# Fitting a minibinder to the E9imm peptide

This site on the E9imm peptide, from Actinomycetes, posed a mixed chemical problem. Hydrophobic side chains, acidic residues and exposed backbone lay close together on short helices and loops, so a binder had to cover nonpolar surface without stranding the polar groups beside it. Every structure and binding change described here came from a computational model of the interface, and none was measured.

The target sequence, possibly one domain of a larger protein: MLDITRAELIELVRRVMAADEDTDTYLQLLDTRTPHPAIADLIFHPPIELRDASAEQIVDAALSYRPIVL

The starting binder, a 94-residue miniprotein: SPPLSKKERLGRALAKNLSEEDIEIILANASPNIRNLVERFREKRDYGALLTALKHFFRGYGIDLKKGFVPSRAPERIRRIARRLIEKNRDLLQ

A model of the two together, with the target as the first chain:
Amino acid sequence: MLDITRAELIELVRRVMAADEDTDTYLQLLDTRTPHPAIADLIFHPPIELRDASAEQIVDAALSYRPIVL
Amino acid sequence: SPPLSKKERLGRALAKNLSEEDIEIILANASPNIRNLVERFREKRDYGALLTALKHFFRGYGIDLKKGFVPSRAPERIRRIARRLIEKNRDLLQ
Repeated sequence: MLDITRAELIELVRRVMAADEDTDTYLQLLDTRTPHPAIADLIFHPPIELRDASAEQIVDAALSYRPIVL
Repeated sequence: SPPLSKKERLGRALAKNLSEEDIEIILANASPNIRNLVERFREKRDYGALLTALKHFFRGYGIDLKKGFVPSRAPERIRRIARRLIEKNRDLLQ
């Protein structure tokens, strides 16, 4: 089973942003390896603070996501 | 030469049913990453980029091109484009 590092997550986001052929697979993998429920939304429908975010910033946002319990 | 991938075939098919007006509507409502992908298509005929851009653009409105689902709450101009793409490409979208 593949261990995923922060650097590997960043590369996957870069490939998604570049419309790599396996984009759907990469998005699914990203969703299973971060707490964020839909990383595609961070990439393609970002909040204003992430509008021009790098792949690094997107990954860090995905890894720090905390679901709101209320 | 090798056959076109399904992604490239679908992207080409979607492009056939997008007018310049449709593209301008999409660009007017697109995030930077979606805009970049649409521009790659326009500049380099990168049909994979177009497919990715359209899929995620419409997903932001709750539209699922593959399932043919278009919610009534999405703006009419965007729904009209999506319905045309779904109708013209049903075989490839499945």

The starting binder met the target mainly through helices 3 and 4. Its N33, I34, L37 and H56 gathered around target F44, while L37 and T52 rested against target A19. Binder K55 formed a salt bridge with target D24, and K7, S31, N33 and R40 made hydrogen bonds to the target backbone.

Each variant carried one mutation in the binder and was compared with the parent sequence, meaning the best design up to that point.

## I34R

Binder I34, in helix 3, lay against target F44 and was replaced with arginine. The variant's predicted grip on the target was far looser than before. The model could not place it with confidence, so no new contacts could be read. A long, charged side chain was probably a poor substitute for a compact hydrocarbon beside a phenyl ring.

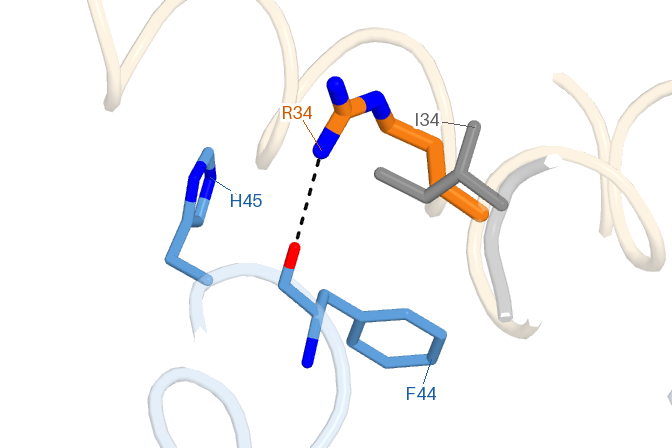
The I34R mutation near target F44 and H45, with the old side chain in gray, the new one in orange and target residues in blue. Here and below, any dashes link polar atoms that lie close in one sampled model; the text counts only contacts that most of the models share.

## I34Y

The same isoleucine, with its contact to target F44, was next changed to tyrosine. Against the parent sequence, the variant lost heavily on predicted affinity, and its bound position was also uncertain. Tyrosine can pack against aromatic rings, but it is larger than isoleucine and carries a hydroxyl. Together, the two substitutions suggested a snug space with little tolerance for bulk or polarity. I34 stayed.

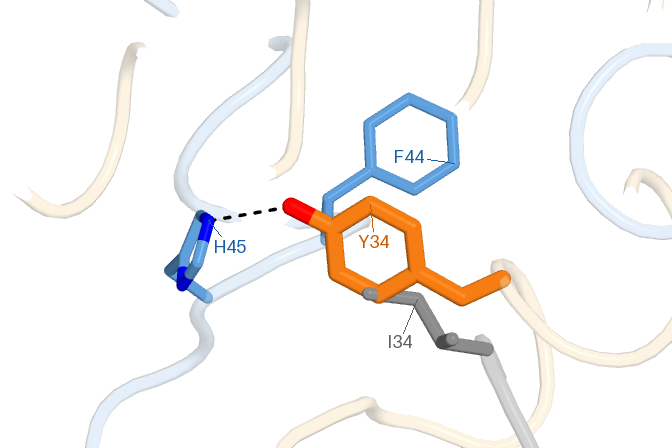
The I34Y mutation beside target F44 and H45.

## N33D

Binder N33, in helix 3, touched target M17, I43 and F44 and hydrogen-bonded to the I43 backbone. It was changed to aspartate. The computed change in binding was a large decrease, and no reliable bound arrangement emerged. Aspartate has nearly the shape of asparagine, but its side chain cannot donate a hydrogen bond. Putting a negative charge among nonpolar residues, probably facing a backbone carbonyl, was a likely cause.

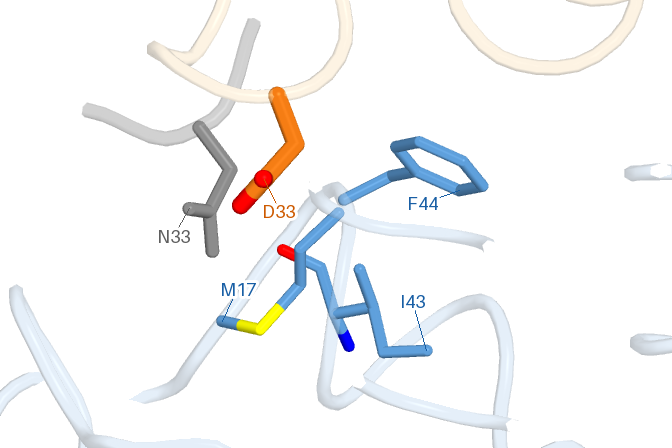
The N33D mutation with target M17, I43 and F44.

## G48L

Binder G48, in helix 4, had no lasting contact with the target and was replaced with leucine. Per the model, G48L probably boosted affinity, and the variant became the parent sequence.

L48 packed against target E21. Elsewhere, binder K7 gained packing and a salt bridge with target D22, and binder R40 gained a hydrogen bond to the A19 backbone. Glutamate has a short hydrocarbon stretch before its charged tip, and leucine may have used it as a packing surface. Leucine also favors a helix more than glycine does, which may have steadied helix 4.

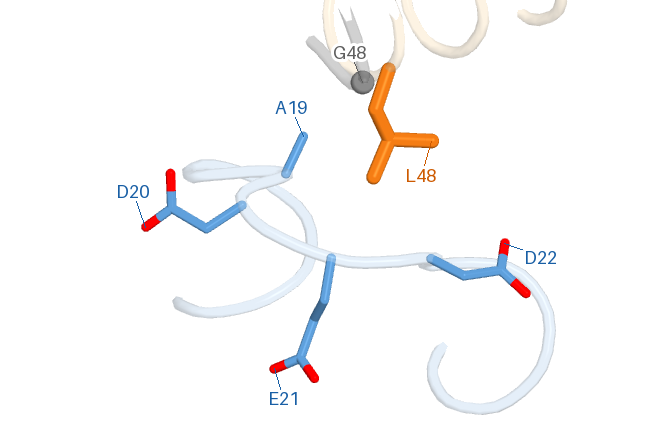
The G48L mutation next to target A19, D20, E21 and D22.

## H56F

Binder H56, in helix 4, rested on target F44 and made a hydrogen bond from its backbone to target H45. It was changed to phenylalanine. The modelled grip was tighter than before, and H56F joined G48L in the parent sequence.

F56 kept both interactions and also reached target L27 and A40. A larger, wholly nonpolar ring probably suited this hydrophobic patch better than imidazole did. Binder K7 traded its D22 contacts for a hydrogen bond to the E21 backbone, while R40 lost its A19 bond and gained packing on A18.

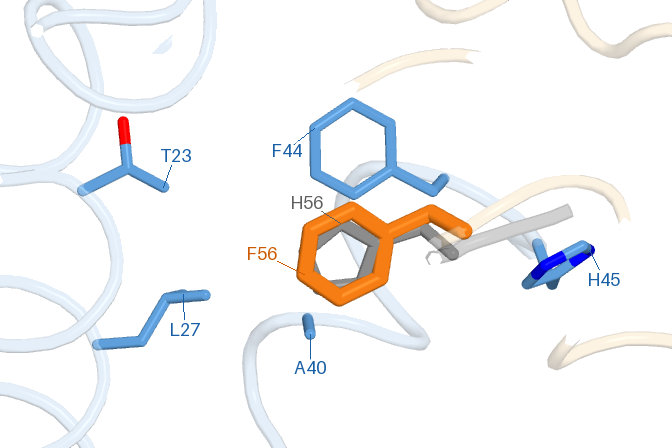
The H56F mutation among target T23, L27, A40, F44 and H45.

## N36K

Binder N36, in helix 3, made no regular contact with the target and was changed to lysine. The variant roughly tied with the parent sequence on predicted affinity and was not kept. K36 found no partner either. Although the target was acidic, an added positive charge apparently offered little without a carboxylate in reach.

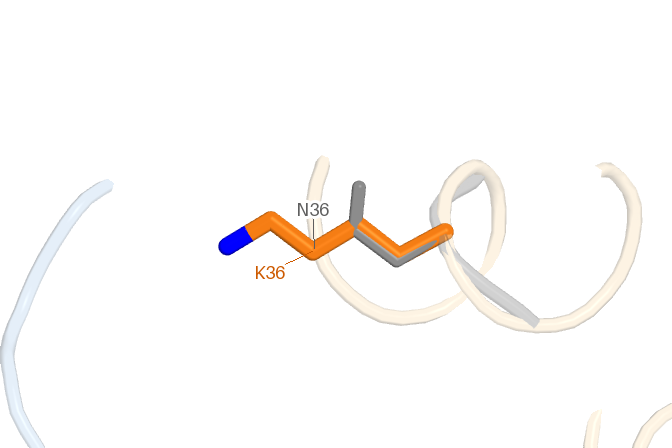
The N36K mutation, with no target residue close enough to be drawn.

## N33H

In this parent sequence, binder N33 touched target I43 and F44 and still hydrogen-bonded to the I43 backbone. It was replaced with histidine. The computed change in binding was a decrease, so asparagine stayed.

H33 packed on M17, I43 and F44, but bonded to the backbone of target A53 in place of I43. Binder K7 gained packing on E21, and R40 gained a bond to the M17 backbone. Meanwhile, binder R59 lost a salt bridge with target D41, and G60 lost its backbone bond to H45. The ring may have been too large to reproduce the amide's geometry, disturbing contacts as far away as helix 4.

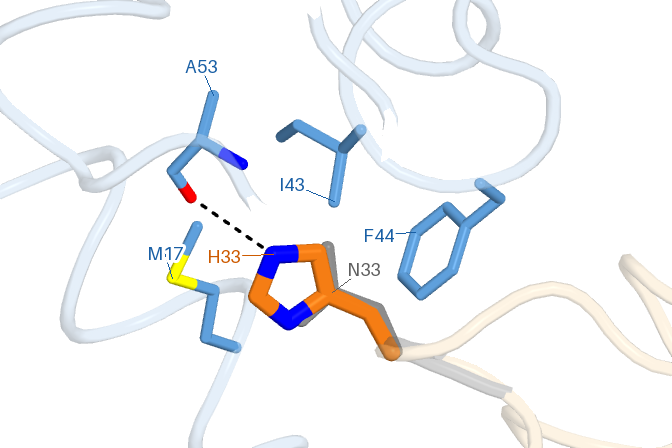
The N33H mutation with target M17, I43, F44 and A53.

## N17H

Binder N17, in helix 1, did not engage the target and was changed to histidine. According to the model, N17H probably left affinity about where it was. H17 also stayed clear of the target, which fit a position outside the interface. The mutation was not carried forward.

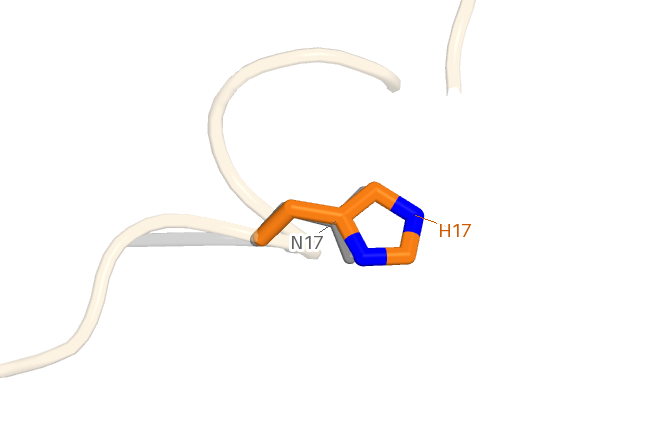
The N17H mutation, with no target residue near enough to show.

## R59N

Binder R59, in helix 4, formed a salt bridge with target D41 and was replaced with asparagine. The predicted grip was not appreciably tighter or looser, and the parent sequence stood.

N59 hydrogen-bonded to target H45, while the salt bridge and the backbone bond from binder G60 to H45 disappeared. The new bond may have offset those losses, or they may have been worth little, as is common for polar contacts that compete with water.

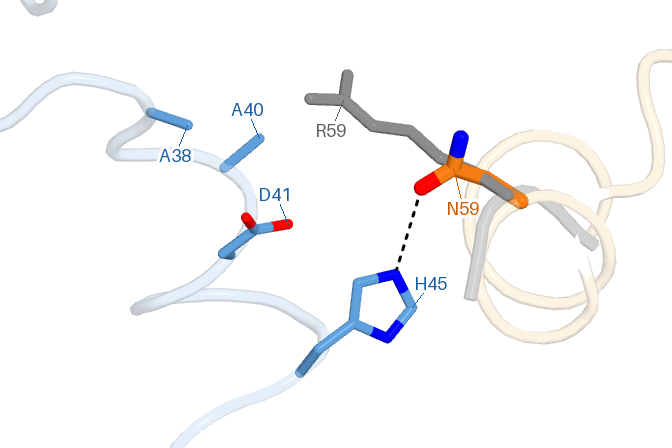
The R59N mutation near target A38, A40, D41 and H45.

## L37R

Binder L37, in helix 3, lay against target A19 and F44 and was changed to arginine. The variant fell far behind the parent sequence on predicted affinity and was dropped.

R37 still touched both residues and added hydrogen bonds to target T23 and the V16 backbone. However, binder R40 lost its packing and hydrogen bond at A18, touching A19 instead, and K7 lost its bond to the E21 backbone. The new hydrogen bonds probably could not repay the cost of burying a charge and disturbing these neighbors.

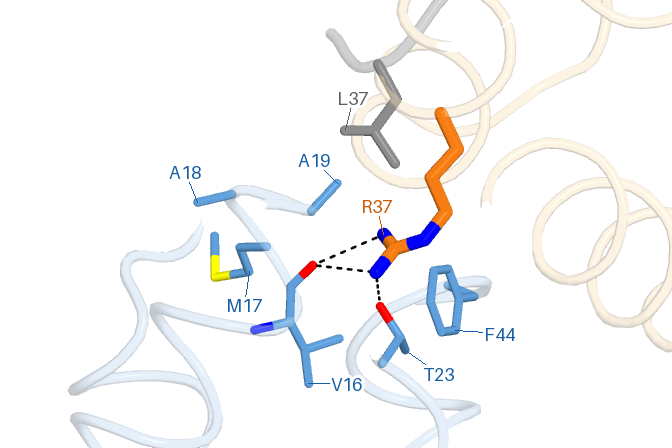
The L37R mutation among target V16, M17, A18, A19, T23 and F44.

## F56L

Binder F56 covered target L27, A40 and F44, with its backbone bonded to H45. It was replaced with leucine. The computed change in binding was a large decrease, and F56 stayed.

L56 kept F44 and the backbone bond but no longer reached L27 or A40. Binder L37 also came away from F44, and R40 stopped packing on A18. New contacts from binder S31 to target P46 and from the binder F57 backbone to H45 did not compensate. Hydrophobicity alone seemed insufficient without the reach of the ring.

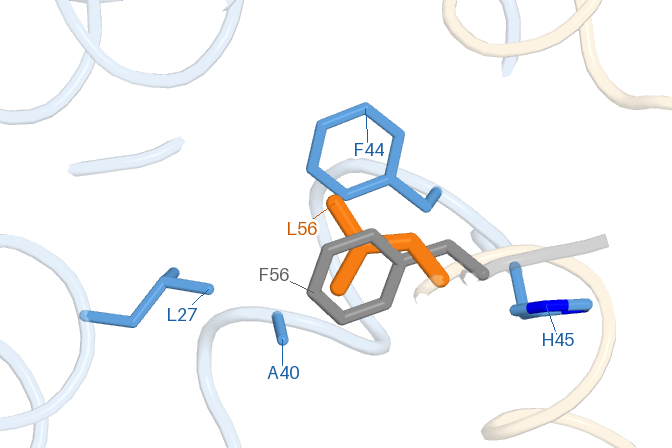
The F56L mutation with target L27, A40, F44 and H45.

## F56I

The same phenylalanine, spanning target L27, A40 and F44, was then changed to isoleucine. By the model's estimate, F56I probably lowered affinity sharply, and the variant had no dependable docked position. Isoleucine lacks the ring and branches close to the backbone. The four residues seen at this position pointed to a preference for a broad, flat, nonpolar side chain, and F56 was retained.

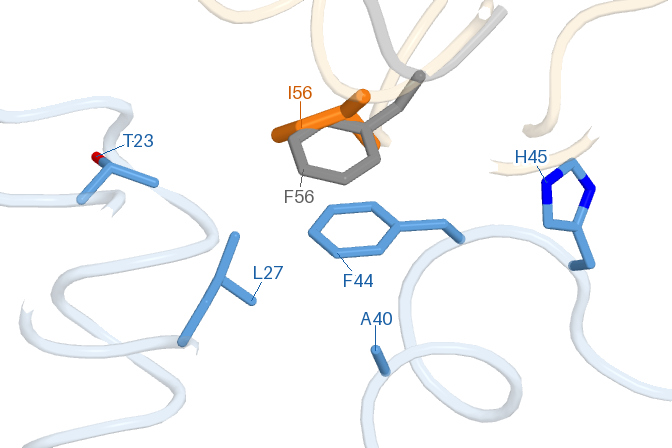
The F56I mutation near target T23, L27, A40, F44 and H45.

## F57A

Binder F57, in helix 4, only grazed target H45 and was cut back to alanine. The modelled grip was about the same as before, and the mutation was not kept. A57 had no persistent target contact, and the G60 backbone bond to H45 was lost. Unlike its neighbor at position 56, this ring appeared to contribute little to the interface.

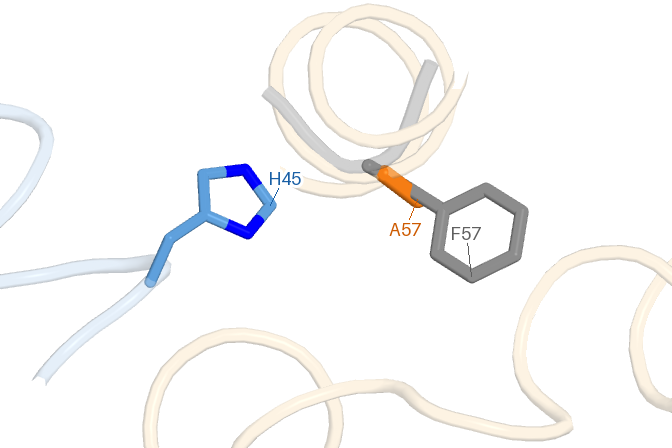
The F57A mutation beside target H45.

## L92R

Binder L92, in helix 5 near the C-terminus, had no stable contact with the target and was replaced with arginine. The variant beat the parent sequence on predicted affinity and took its place, now carrying G48L, H56F and L92R.

R92 did not contact the target either, so the contacts did not explain the gain. Distant attraction to the acidic target or an effect on the binder's own fold was possible, but neither was established.

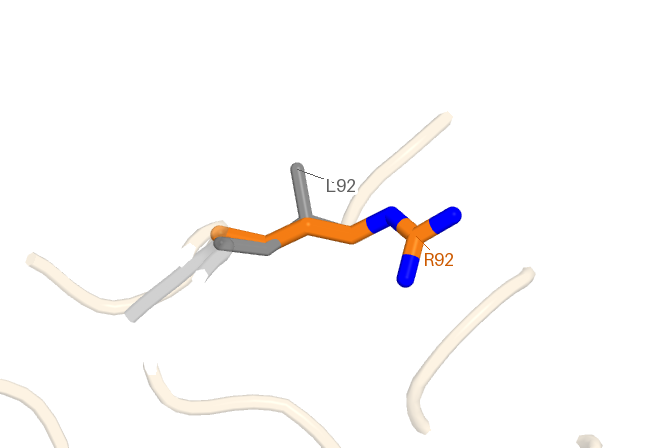
The L92R mutation, with no target residue within drawing range.

## R40F

Binder R40, in helix 3, packed on target A18 and hydrogen-bonded to its backbone. It was changed to phenylalanine. The computed change in binding was a large decrease, so R40 stayed.

The binder shifted on the target, and F40 lay against A19, D20 and E21. Binder L37 gained contact with T23, but K7 and L48 lost E21, and T52 lost A19. Target A18 sat at the end of a helix, where free carbonyls typically welcome a donor such as arginine. A phenyl ring could not fill that role and may have pushed its neighbors off the adjoining loop.

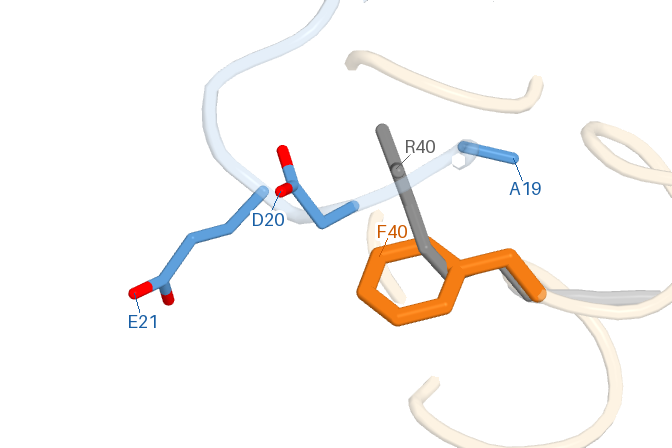
The R40F mutation near target A19, D20 and E21, with the old binder laid onto the new pose.

## L48A

Binder L48, which rested against target E21, was shortened to alanine. Per the model, L48A probably cut affinity by a large margin, and leucine was retained. A48, like the original glycine, made no sustained target contact. Because alanine also favors helices, the result suggested that leucine's value came mainly from its reach and packing.

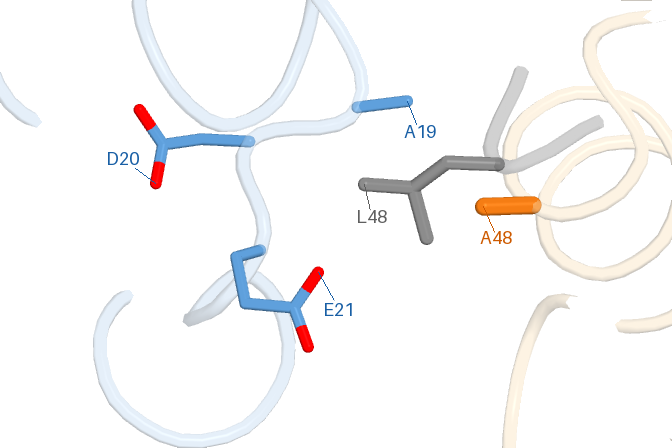
The L48A mutation next to target A19, D20 and E21.

## N33D with G48L, H56F and L92R

Binder N33 touched target M17, I43 and F44 and bonded to the I43 backbone in this parent sequence, and it was again changed to aspartate. The predicted grip was looser than before, and the variant was dropped.

The penalty was milder than in the starting binder, and this time the contacts could be read. D33 still touched M17 and F44 but lost both the packing and the hydrogen bond at I43. With the histidine result, this supported a need for a small, neutral donor at this position.

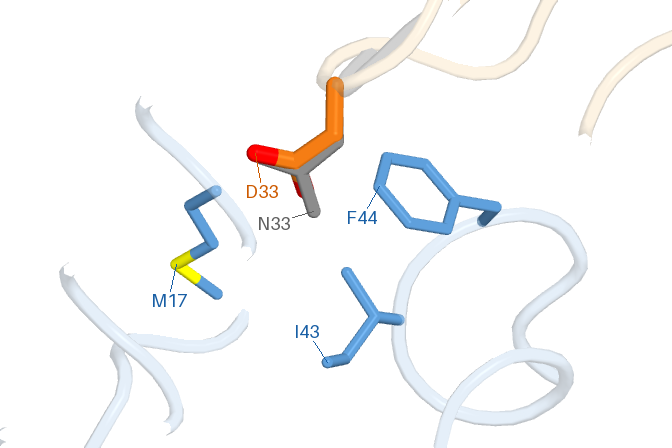
The N33D mutation in the binder carrying G48L, H56F and L92R, with target M17, I43 and F44.

## The final design

The best design overall carried G48L, H56F and L92R. Its predicted binding was far better than that of the starting binder, and its interface was modelled with confidence.

The final sequence: SPPLSKKERLGRALAKNLSEEDIEIILANASPNIRNLVERFREKRDYLALLTALKFFFRGYGIDLKKGFVPSRAPERIRRIARRLIEKNRDRLQ

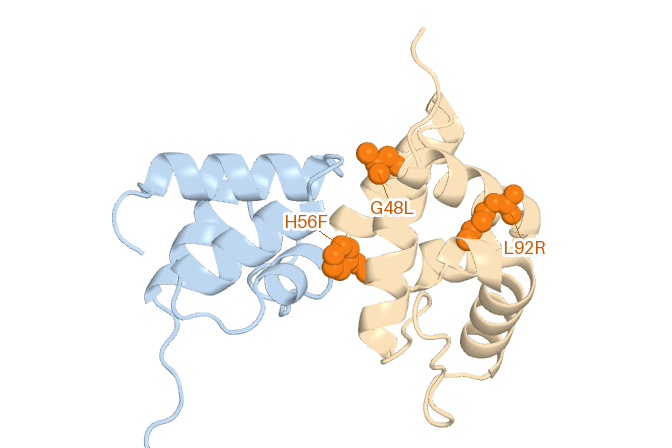
The whole final complex, with the target in pale blue, the binder in pale orange and the side chains that differ from the start as orange spheres.

## What the predictions favored for this target

The predictions favored close, nonpolar packing around target F44. That meant isoleucine at binder position 34, leucine at 37 and phenylalanine at 56, where the ring also reached target L27 and A40. At position 48, they favored a side chain with leucine's reach toward target E21.

They also favored well-placed hydrogen bonds to the target backbone, from a small neutral amide at binder position 33 to I43 and from arginine at 40 to A18. Binder K7, S31, P32, T52, K55 and G60 made further contacts but were never mutated, so their needs remained unknown. Positions 17, 36, 57 and 59 tolerated the substitutions tried, and arginine at 92 was preferred for reasons that stayed unclear.

The changes to avoid, by these predictions, were charge at binder positions 33, 34 and 37, rings at 33, 34 and 40, branched aliphatic residues at 56, and a very small residue at 48.